Q: The target is HAD family hydrolase, from Micrarchaeota archaeon, and the binder is a minibinder of 63 residues. Everything said here about structure or binding comes from computational prediction, with no experimental measurement behind it.
Target sequence: MVTMLFIFDFDSTLVNLDIPWGEVRKEIIAYGESEGFDIDPENHLVTISNHISDTPERKAEVDRIFRKYEKKAVEEGKFTVYAPTVPILSTLRNMGHKVAIASNNTEHTIKEILEAGEIPADAIRGRTSVERPKPFGDMINSLMEEFSSPKGETFMIGDNFWDEGAGAAAGIKTFIIKPGTLDISLFEGIL
Starting binder sequence: MMTIEELVEFIEGMINSVENSDDEYLSMDKDEAREVIKEFFKEMFFKIGGDEEDYEKYAKELF

Here is the predicted structure of the unmutated complex.
Amino acid sequence: MVTMLFIFDFDSTLVNLDIPWGEVRKEIIAYGESEGFDIDPENHLVTISNHISDTPERKAEVDRIFRKYEKKAVEEGKFTVYAPTVPILSTLRNMGHKVAIASNNTEHTIKEILEAGEIPADAIRGRTSVERPKPFGDMINSLMEEFSSPKGETFMIGDNFWDEGAGAAAGIKTFIIKPGTLDISLFEGIL
Amino acid sequence: MMTIEELVEFIEGMINSVENSDDEYLSMDKDEAREVIKEFFKEMFFKIGGDEEDYEKYAKELF
Repeated sequence: MVTMLFIFDFDSTLVNLDIPWGEVRKEIIAYGESEGFDIDPENHLVTISNHISDTPERKAEVDRIFRKYEKKAVEEGKFTVYAPTVPILSTLRNMGHKVAIASNNTEHTIKEILEAGEIPADAIRGRTSVERPKPFGDMINSLMEEFSSPKGETFMIGDNFWDEGAGAAAGIKTFIIKPGTLDISLFEGIL
Repeated sequence: MMTIEELVEFIEGMINSVENSDDEYLSMDKDEAREVIKEFFKEMFFKIGGDEEDYEKYAKELF
């Protein structure tokens, strides 16, 4: 039996971060109104945000508001663990394989959520663990080195182009899934 | 190993994803994301055996 290394993206793949979109919306609307915009409250948040982002300064402030709520949600542990996450990761580890996390969140934040959600993992790499986050291959290369795992026995699982890019950069097979749809059948061709 | 054409198609997909995103959860602004994609393209292009003349041509078309 060959020990394999399964590397998972975190957000949208294993967990969902619970962003308080109602509070984000209120702050975005308040900002836009303070800048003189007439805002249609029936429009989607992204539409409103794009409408008021008509200068670099306004774009920067809108972006800051979004990033503020993301950071706060992570710091406050506002997340949910997708139902298949723990069973699948546990199954892989019980088979003798290694399970790791590669996320553009900070390593500290990933560790906090793993502990709070009781999510089994053998290693983690975050934005703070490497020089270049995804789509570069730095996180994956570092993990392959740690476990002495060859490219043919290492797999990346994620949900977007950044994950696919990181896998391509590291020269490994990558599985792209829709958010929250991780399923053990994904691995039938390799287990 | 991916071909140059496959890489260019992949990069176009990354750019389109960023430009057409309705995703309220974006870890960086769109200008920042475009610069990351540009740097990523350059690295991958030479890694798969592309030459400097072809790089300049494709980079101009993509960015």
The first step changes helix 1 of the binder. Tell me if F10Y compromises binding.

A: Yes, binding is predicted to be compromised, and by a large margin. In the parent sequence, the binder's F10 sits against F161, E164 and G165 of the target. With Y10 the model no longer settles on a trustworthy placement, so there are no new contacts to read. The replacement keeps the aromatic ring and adds a hydroxyl, so a likely reason is that this mostly greasy contact tolerates the extra polar group poorly. The parent sequence stays as it is.

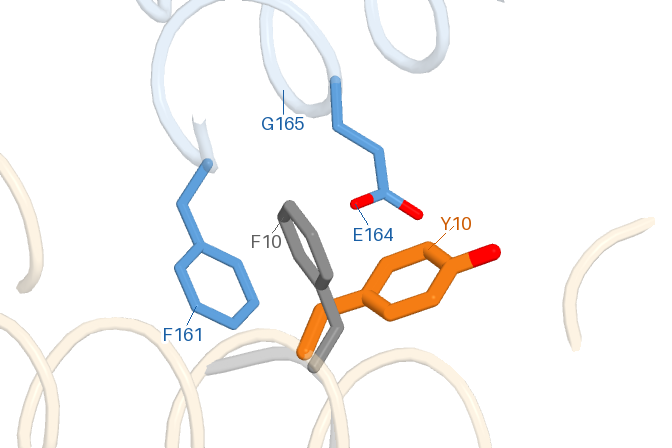
Close-up of F10Y, with the old side chain in gray, the new one in orange and the target's F161, E164 and G165 in blue. Each close-up shows one of several predicted models, with close polar atoms joined by dashes; the discussion ignores those that don't recur across predictions.

Q: The next step makes two replacements in helix 2 of the binder, E32K/F40R. Tell me plainly whether they help or harm the binder's binding.

A: They harm it, according to the predictions, and severely. The binder's E32 has no lasting contact with the target, whereas F40 lies against the target's P135, F136 and G165. Once both are changed, the predicted complex loses its definition. Putting a charged, flexible arginine where an aromatic ring met proline and phenylalanine is a plausible cause, but K32 arrives in the same step, so the blame can't be assigned with certainty. Neither replacement is kept.

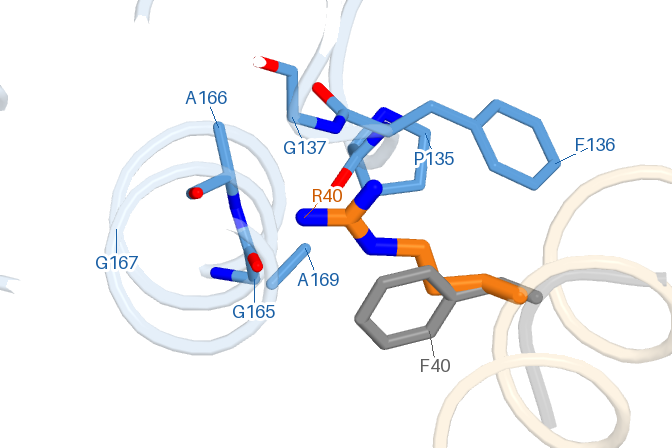
Close-up of F40R, with target residues including P135, F136 and G165.

Q: Back in helix 1, what's S17E likely to do to binding?

A: Likely nothing; the prediction is about level with the parent sequence. The binder's S17 rests on the target's F161, and E17 does the same. The longer, negatively charged side chain finds no additional partner in this model, which fits the flat result. S17 remains in the parent sequence.

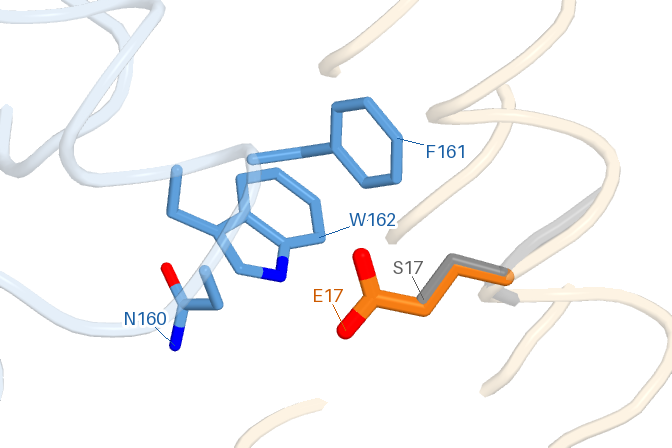
Close-up of S17E, with the target's N160, F161 and W162.

Q: Now E32 in helix 2 is shortened without losing its charge. Tell me if E32D compromises binding.

A: No, binding is predicted to stay intact, at about the same level. E32 makes no steady contact with the target, while D32 forms a hydrogen bond to the target's N50. A new polar contact might be expected to help, yet no gain is predicted. Perhaps a single hydrogen bond at this spot adds little overall. The parent sequence keeps E32.

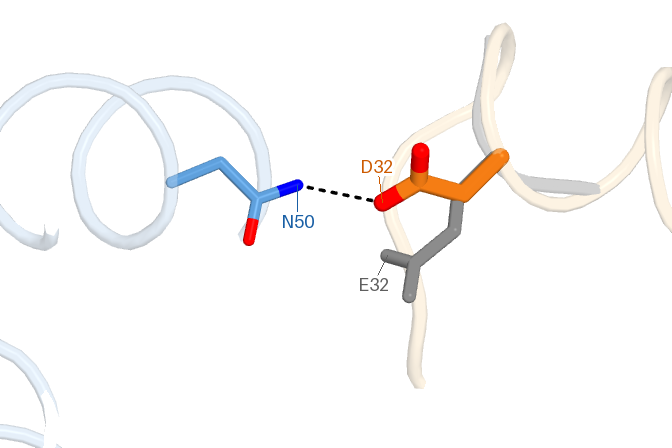
Close-up of E32D, with the target's N50.

Q: The next step pairs a replacement in the loop between the helices with one in helix 2: E24K/E32V. Tell me plainly whether they help or harm the binder's binding.

A: They harm it, and the predicted loss is large. The binder's E24 only grazes the target's W21 and V46, and E32 has no steady partner, so little direct contact is at stake. Even so, the model can't place the changed binder reliably. One replacement reverses a charge and the other removes one, but the contacts don't explain so large a drop, and the pair can't be separated. Both are dropped.

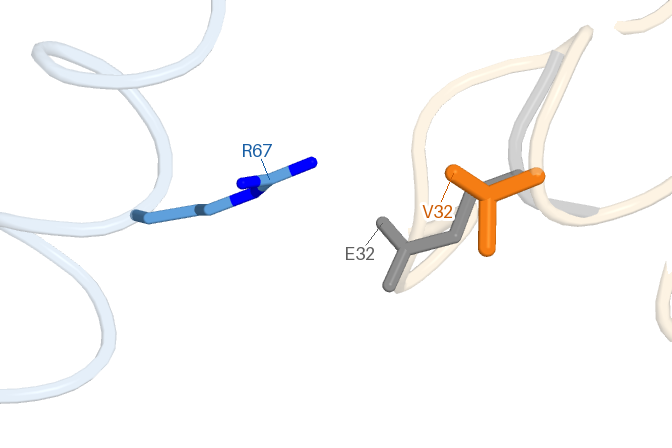
Close-up of E32V, with the target's R67.

Q: Staying in that loop, what's L26P likely to do to binding?

A: Likely enhance it: the prediction is plainly better. The binder's L26 has no steady contact with the target, and P26 does no more than brush V46. The clearer change is next door, where the binder's Y25 now lies against the target's W21. Proline is a rigid residue, so it may help hold the loop in a shape that favors this aromatic contact, though that is only an inference. P26 is carried forward into the parent sequence.

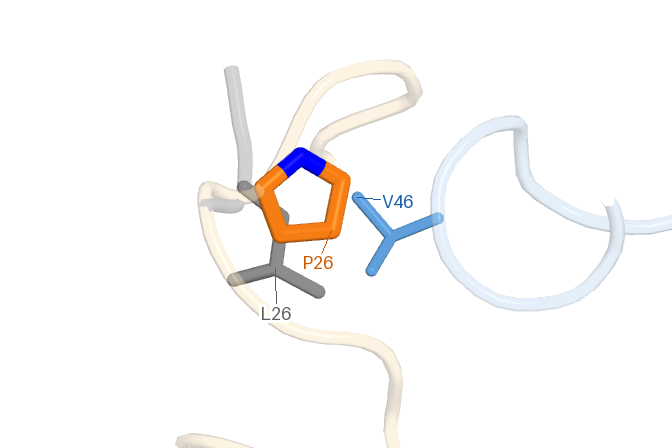
Close-up of L26P, with the target's V46.

Q: On that new parent, the step is D22E/F40D, one replacement in the loop and one in helix 2. Tell me if they compromise binding.

A: Yes, binding is predicted to be compromised, again heavily. The binder's D22 has no steady contact with the target, and F40 still covers P135, F136 and G165. With both changed, no dependable arrangement emerges. D22E keeps its charge and is the milder change, while F40D puts a small, charged group where a large aromatic one had been. That makes F40D the likelier culprit, although the two were not tried apart. The parent sequence is unchanged.

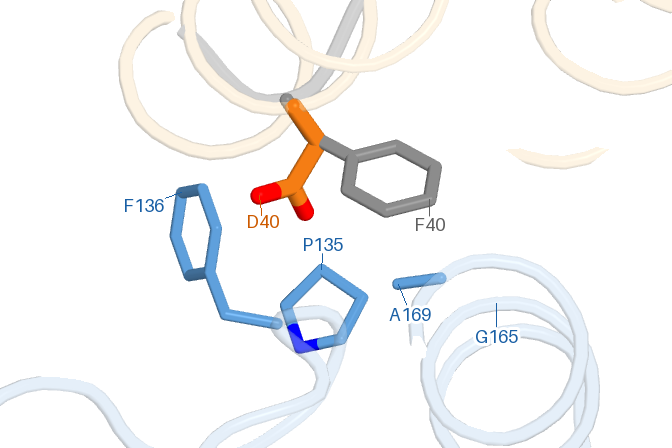
Close-up of F40D, with target residues including P135, F136 and G165.

Q: Then take a greasy replacement at the same position, on its own. Tell me plainly whether F40I helps or harms the binder's binding.

A: It harms it, by a wide predicted margin. The binder's F40 starts with the same three target neighbors, P135, F136 and G165, and with I40 the model again fails to commit to a binding pose. Isoleucine is as nonpolar as one could ask, so greasiness alone seems not to be enough here. The likely missing feature is the flat aromatic ring. F40 stays.

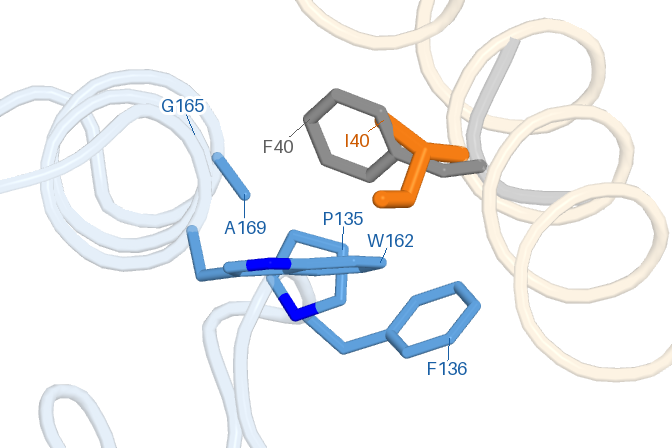
Close-up of F40I, with target residues including P135, F136 and G165.

Q: And if the ring is kept but gains a hydroxyl, what's F40Y likely to do to binding?

A: Likely nothing much; the prediction is about even with the parent sequence. Y40 keeps the contacts with the target's P135, F136 and G165, and its side chain adds a hydrogen bond to the backbone of G165. The retained ring probably explains why this replacement is tolerated when isoleucine is not. The extra hydrogen bond brings no clear gain by itself, so F40 is still in the parent sequence.

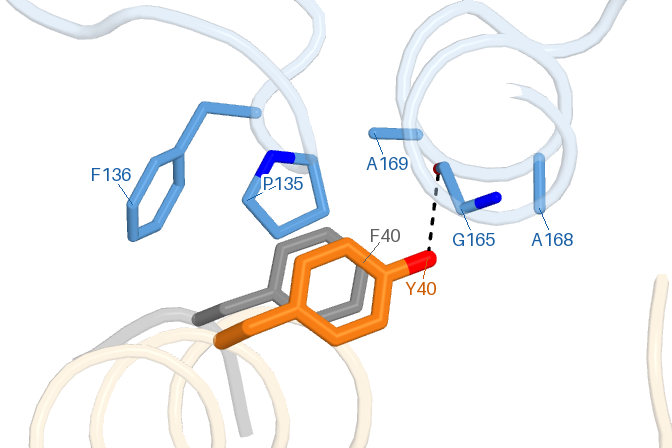
Close-up of F40Y, with target residues including P135, F136 and G165.

Q: The same F40Y now comes together with a replacement in the loop, as S27F/F40Y. Tell me if they compromise binding.

A: They don't; they are predicted to strengthen it, clearly. The binder's S27 barely reaches the target's V46, whereas F27 lies against N104. Y40 behaves as it did alone, holding P135, F136 and G165 and bonding to the G165 backbone. Since F40Y alone is about neutral on this same parent, the gain seems to depend on S27F, probably because a large ring covers more of the target than a small serine. Whether F27 would do as well without Y40 is untested. Both replacements enter the parent sequence.

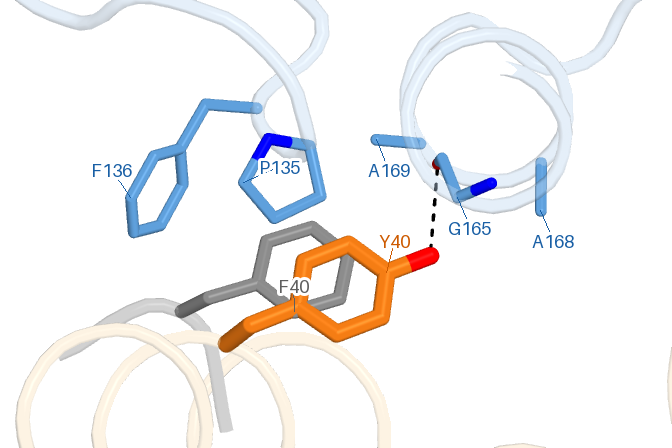
Close-up of F40Y from the step S27F/F40Y, with target residues including P135, F136 and G165.

Q: With the parent improved, F10Y in helix 1 comes up again. Tell me plainly whether it helps or harms the binder's binding.

A: It harms it, in the prediction, though less drastically than on the starting sequence. This time the model does place the binder. Y10 keeps the target's F161 and E164 but gives up G165. Elsewhere, the binder's S17 loses F161 and A33 loses W162, while M2 gains A168. The added hydroxyl remains the likely problem, as the ring itself is unchanged. F10 stays in the parent sequence.

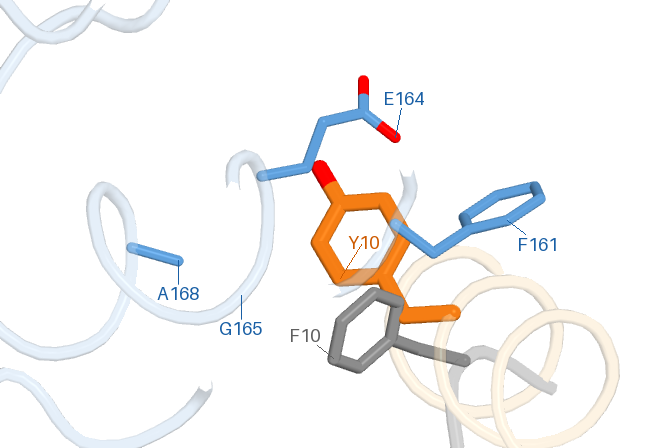
Close-up of F10Y on the later parent, with the target's F161, E164, G165 and A168.

Q: At that same position, what's F10L likely to do to binding?

A: Likely enhance it, and the predicted gain is plain. L10 touches the target's F161 and E164 but not G165, and the neighboring M14 and S17 lose their contacts with W162 and F161 respectively. So the contact list gets shorter while the prediction gets better, and the contacts don't explain it. What can be said is that leucine is nonpolar like phenylalanine and lacks tyrosine's hydroxyl, which fits the idea that this spot prefers a purely greasy side chain. L10 is carried forward.

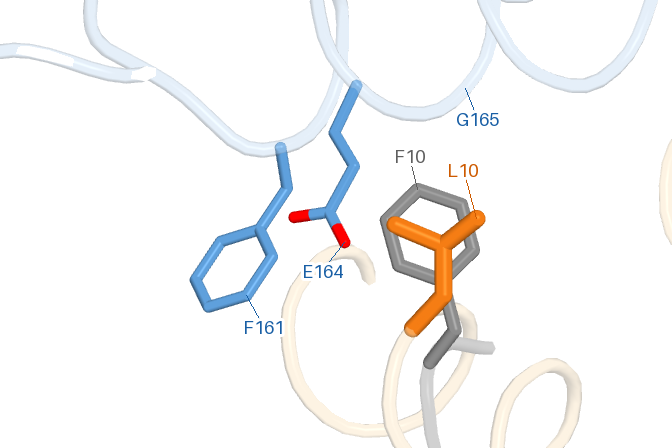
Close-up of F10L, with the target's F161, E164 and G165.

Q: Two more replacements in helix 1 come together, M14L/S17E. Tell me if they compromise binding.

A: No, binding is predicted to stay intact, about level with the parent sequence. The binder's M14 rests on the target's P135 and F161; L14 keeps both and adds W162. S17 barely meets W162, while E17 lies on F161 and forms hydrogen bonds to W162 and to the backbone of F161. Farther off, M28 gains P133 and E43 gains F136, but E39 loses its salt bridge with R132. That lost charge pairing may offset the gains. Neither replacement is kept.

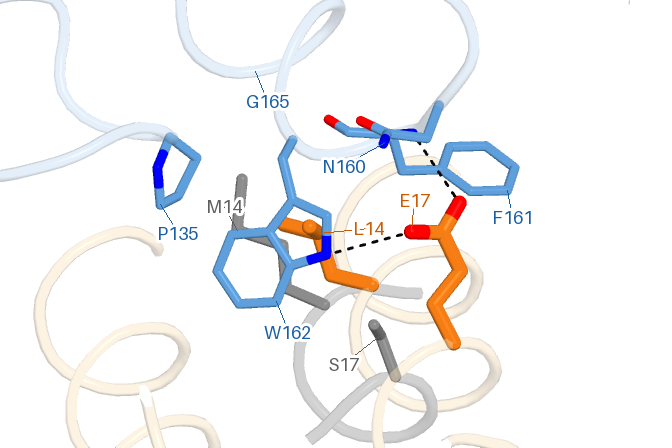
Close-up of M14L/S17E, with target residues including P135, F161 and W162.

Q: Take S17E without its partner. Tell me plainly whether it helps or harms the binder's binding.

A: Neither, really, as far as the predictions show. E17 makes the same contacts as in the pair: it lies on the target's F161, and hydrogen-bonds to W162 and to the F161 backbone. These look attractive on paper, yet the outcome is about the same as with S17. Perhaps the cost of pulling a charged group out of water cancels what the bonds give. S17 stays.

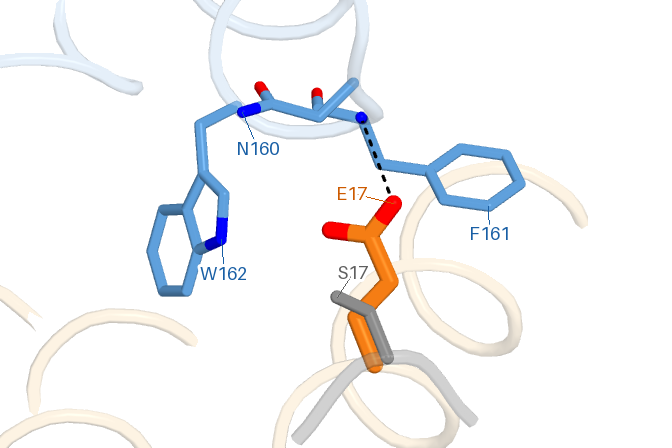
Close-up of S17E on the later parent, with the target's N160, F161 and W162.

Q: In helix 2, what's A33Q likely to do to binding?

A: Likely nothing; the prediction is about the same. The binder's A33 only skims the target's W162, and the longer Q33 lies properly against it. In exchange, the binder's V18 lets go of W162, while P26 picks up F66. One contact with the tryptophan seems to replace another, which would suit a flat result. A33 remains in the parent sequence.

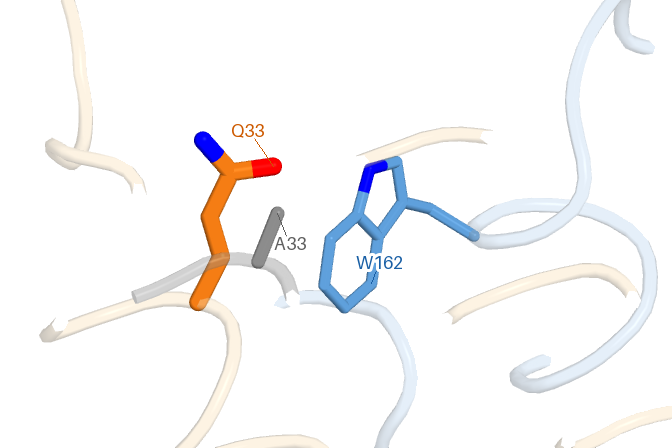
Close-up of A33Q, with the target's W162.

Q: Which sequence is the overall best, then, and how does it compare with the start?

A: It is the parent sequence carrying F10L, L26P, S27F and F40Y, and it is predicted to be far better than the start, with a confidently modelled interface.
Final binder sequence: MMTIEELVELIEGMINSVENSDDEYPFMDKDEAREVIKEYFKEMFFKIGGDEEDYEKYAKELF

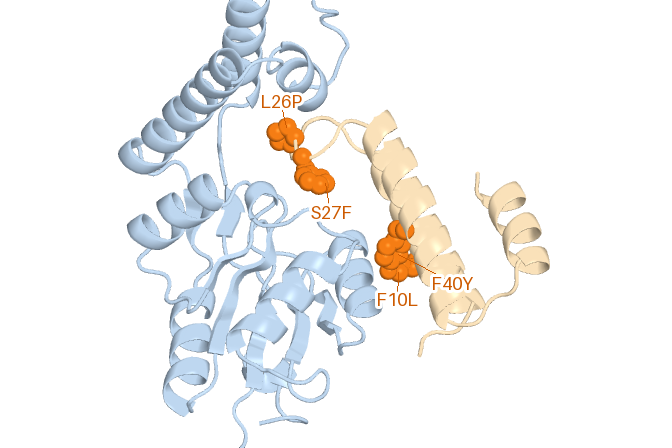
The whole final complex, with the target in pale blue, the binder in pale orange and the side chains that differ from the start as orange spheres.

Q: What does this target want from a binder?

A: The predictions favor an aromatic residue at position 40, against the target's P135, F136 and G165. Phenylalanine and tyrosine both serve; isoleucine fails alone, and arginine and aspartate fail in pairs. Position 10, facing F161 and E164, favors a nonpolar side chain, with leucine ahead of phenylalanine and tyrosine worse on both parents tried.

In the loop, proline at 26 is favored, and phenylalanine at 27 appears to be, though it was tried only alongside Y40. Around them, the final model shows Y25 on D11, and D23 and D29 hydrogen-bonding near H44 and T47. Elsewhere E39 and E43 pair with the positive R132, M14 covers P135 and F161, and I37 and V18 meet W162. Those residues are worth keeping as modelled, but most were never tested by replacement.

Positions 17 and 33 tolerate change without predicted benefit, so new contacts there are no promise of stronger binding. Position 32 accepts aspartate; lysine and valine appear only in failed pairs, so caution is wiser than a firm rule.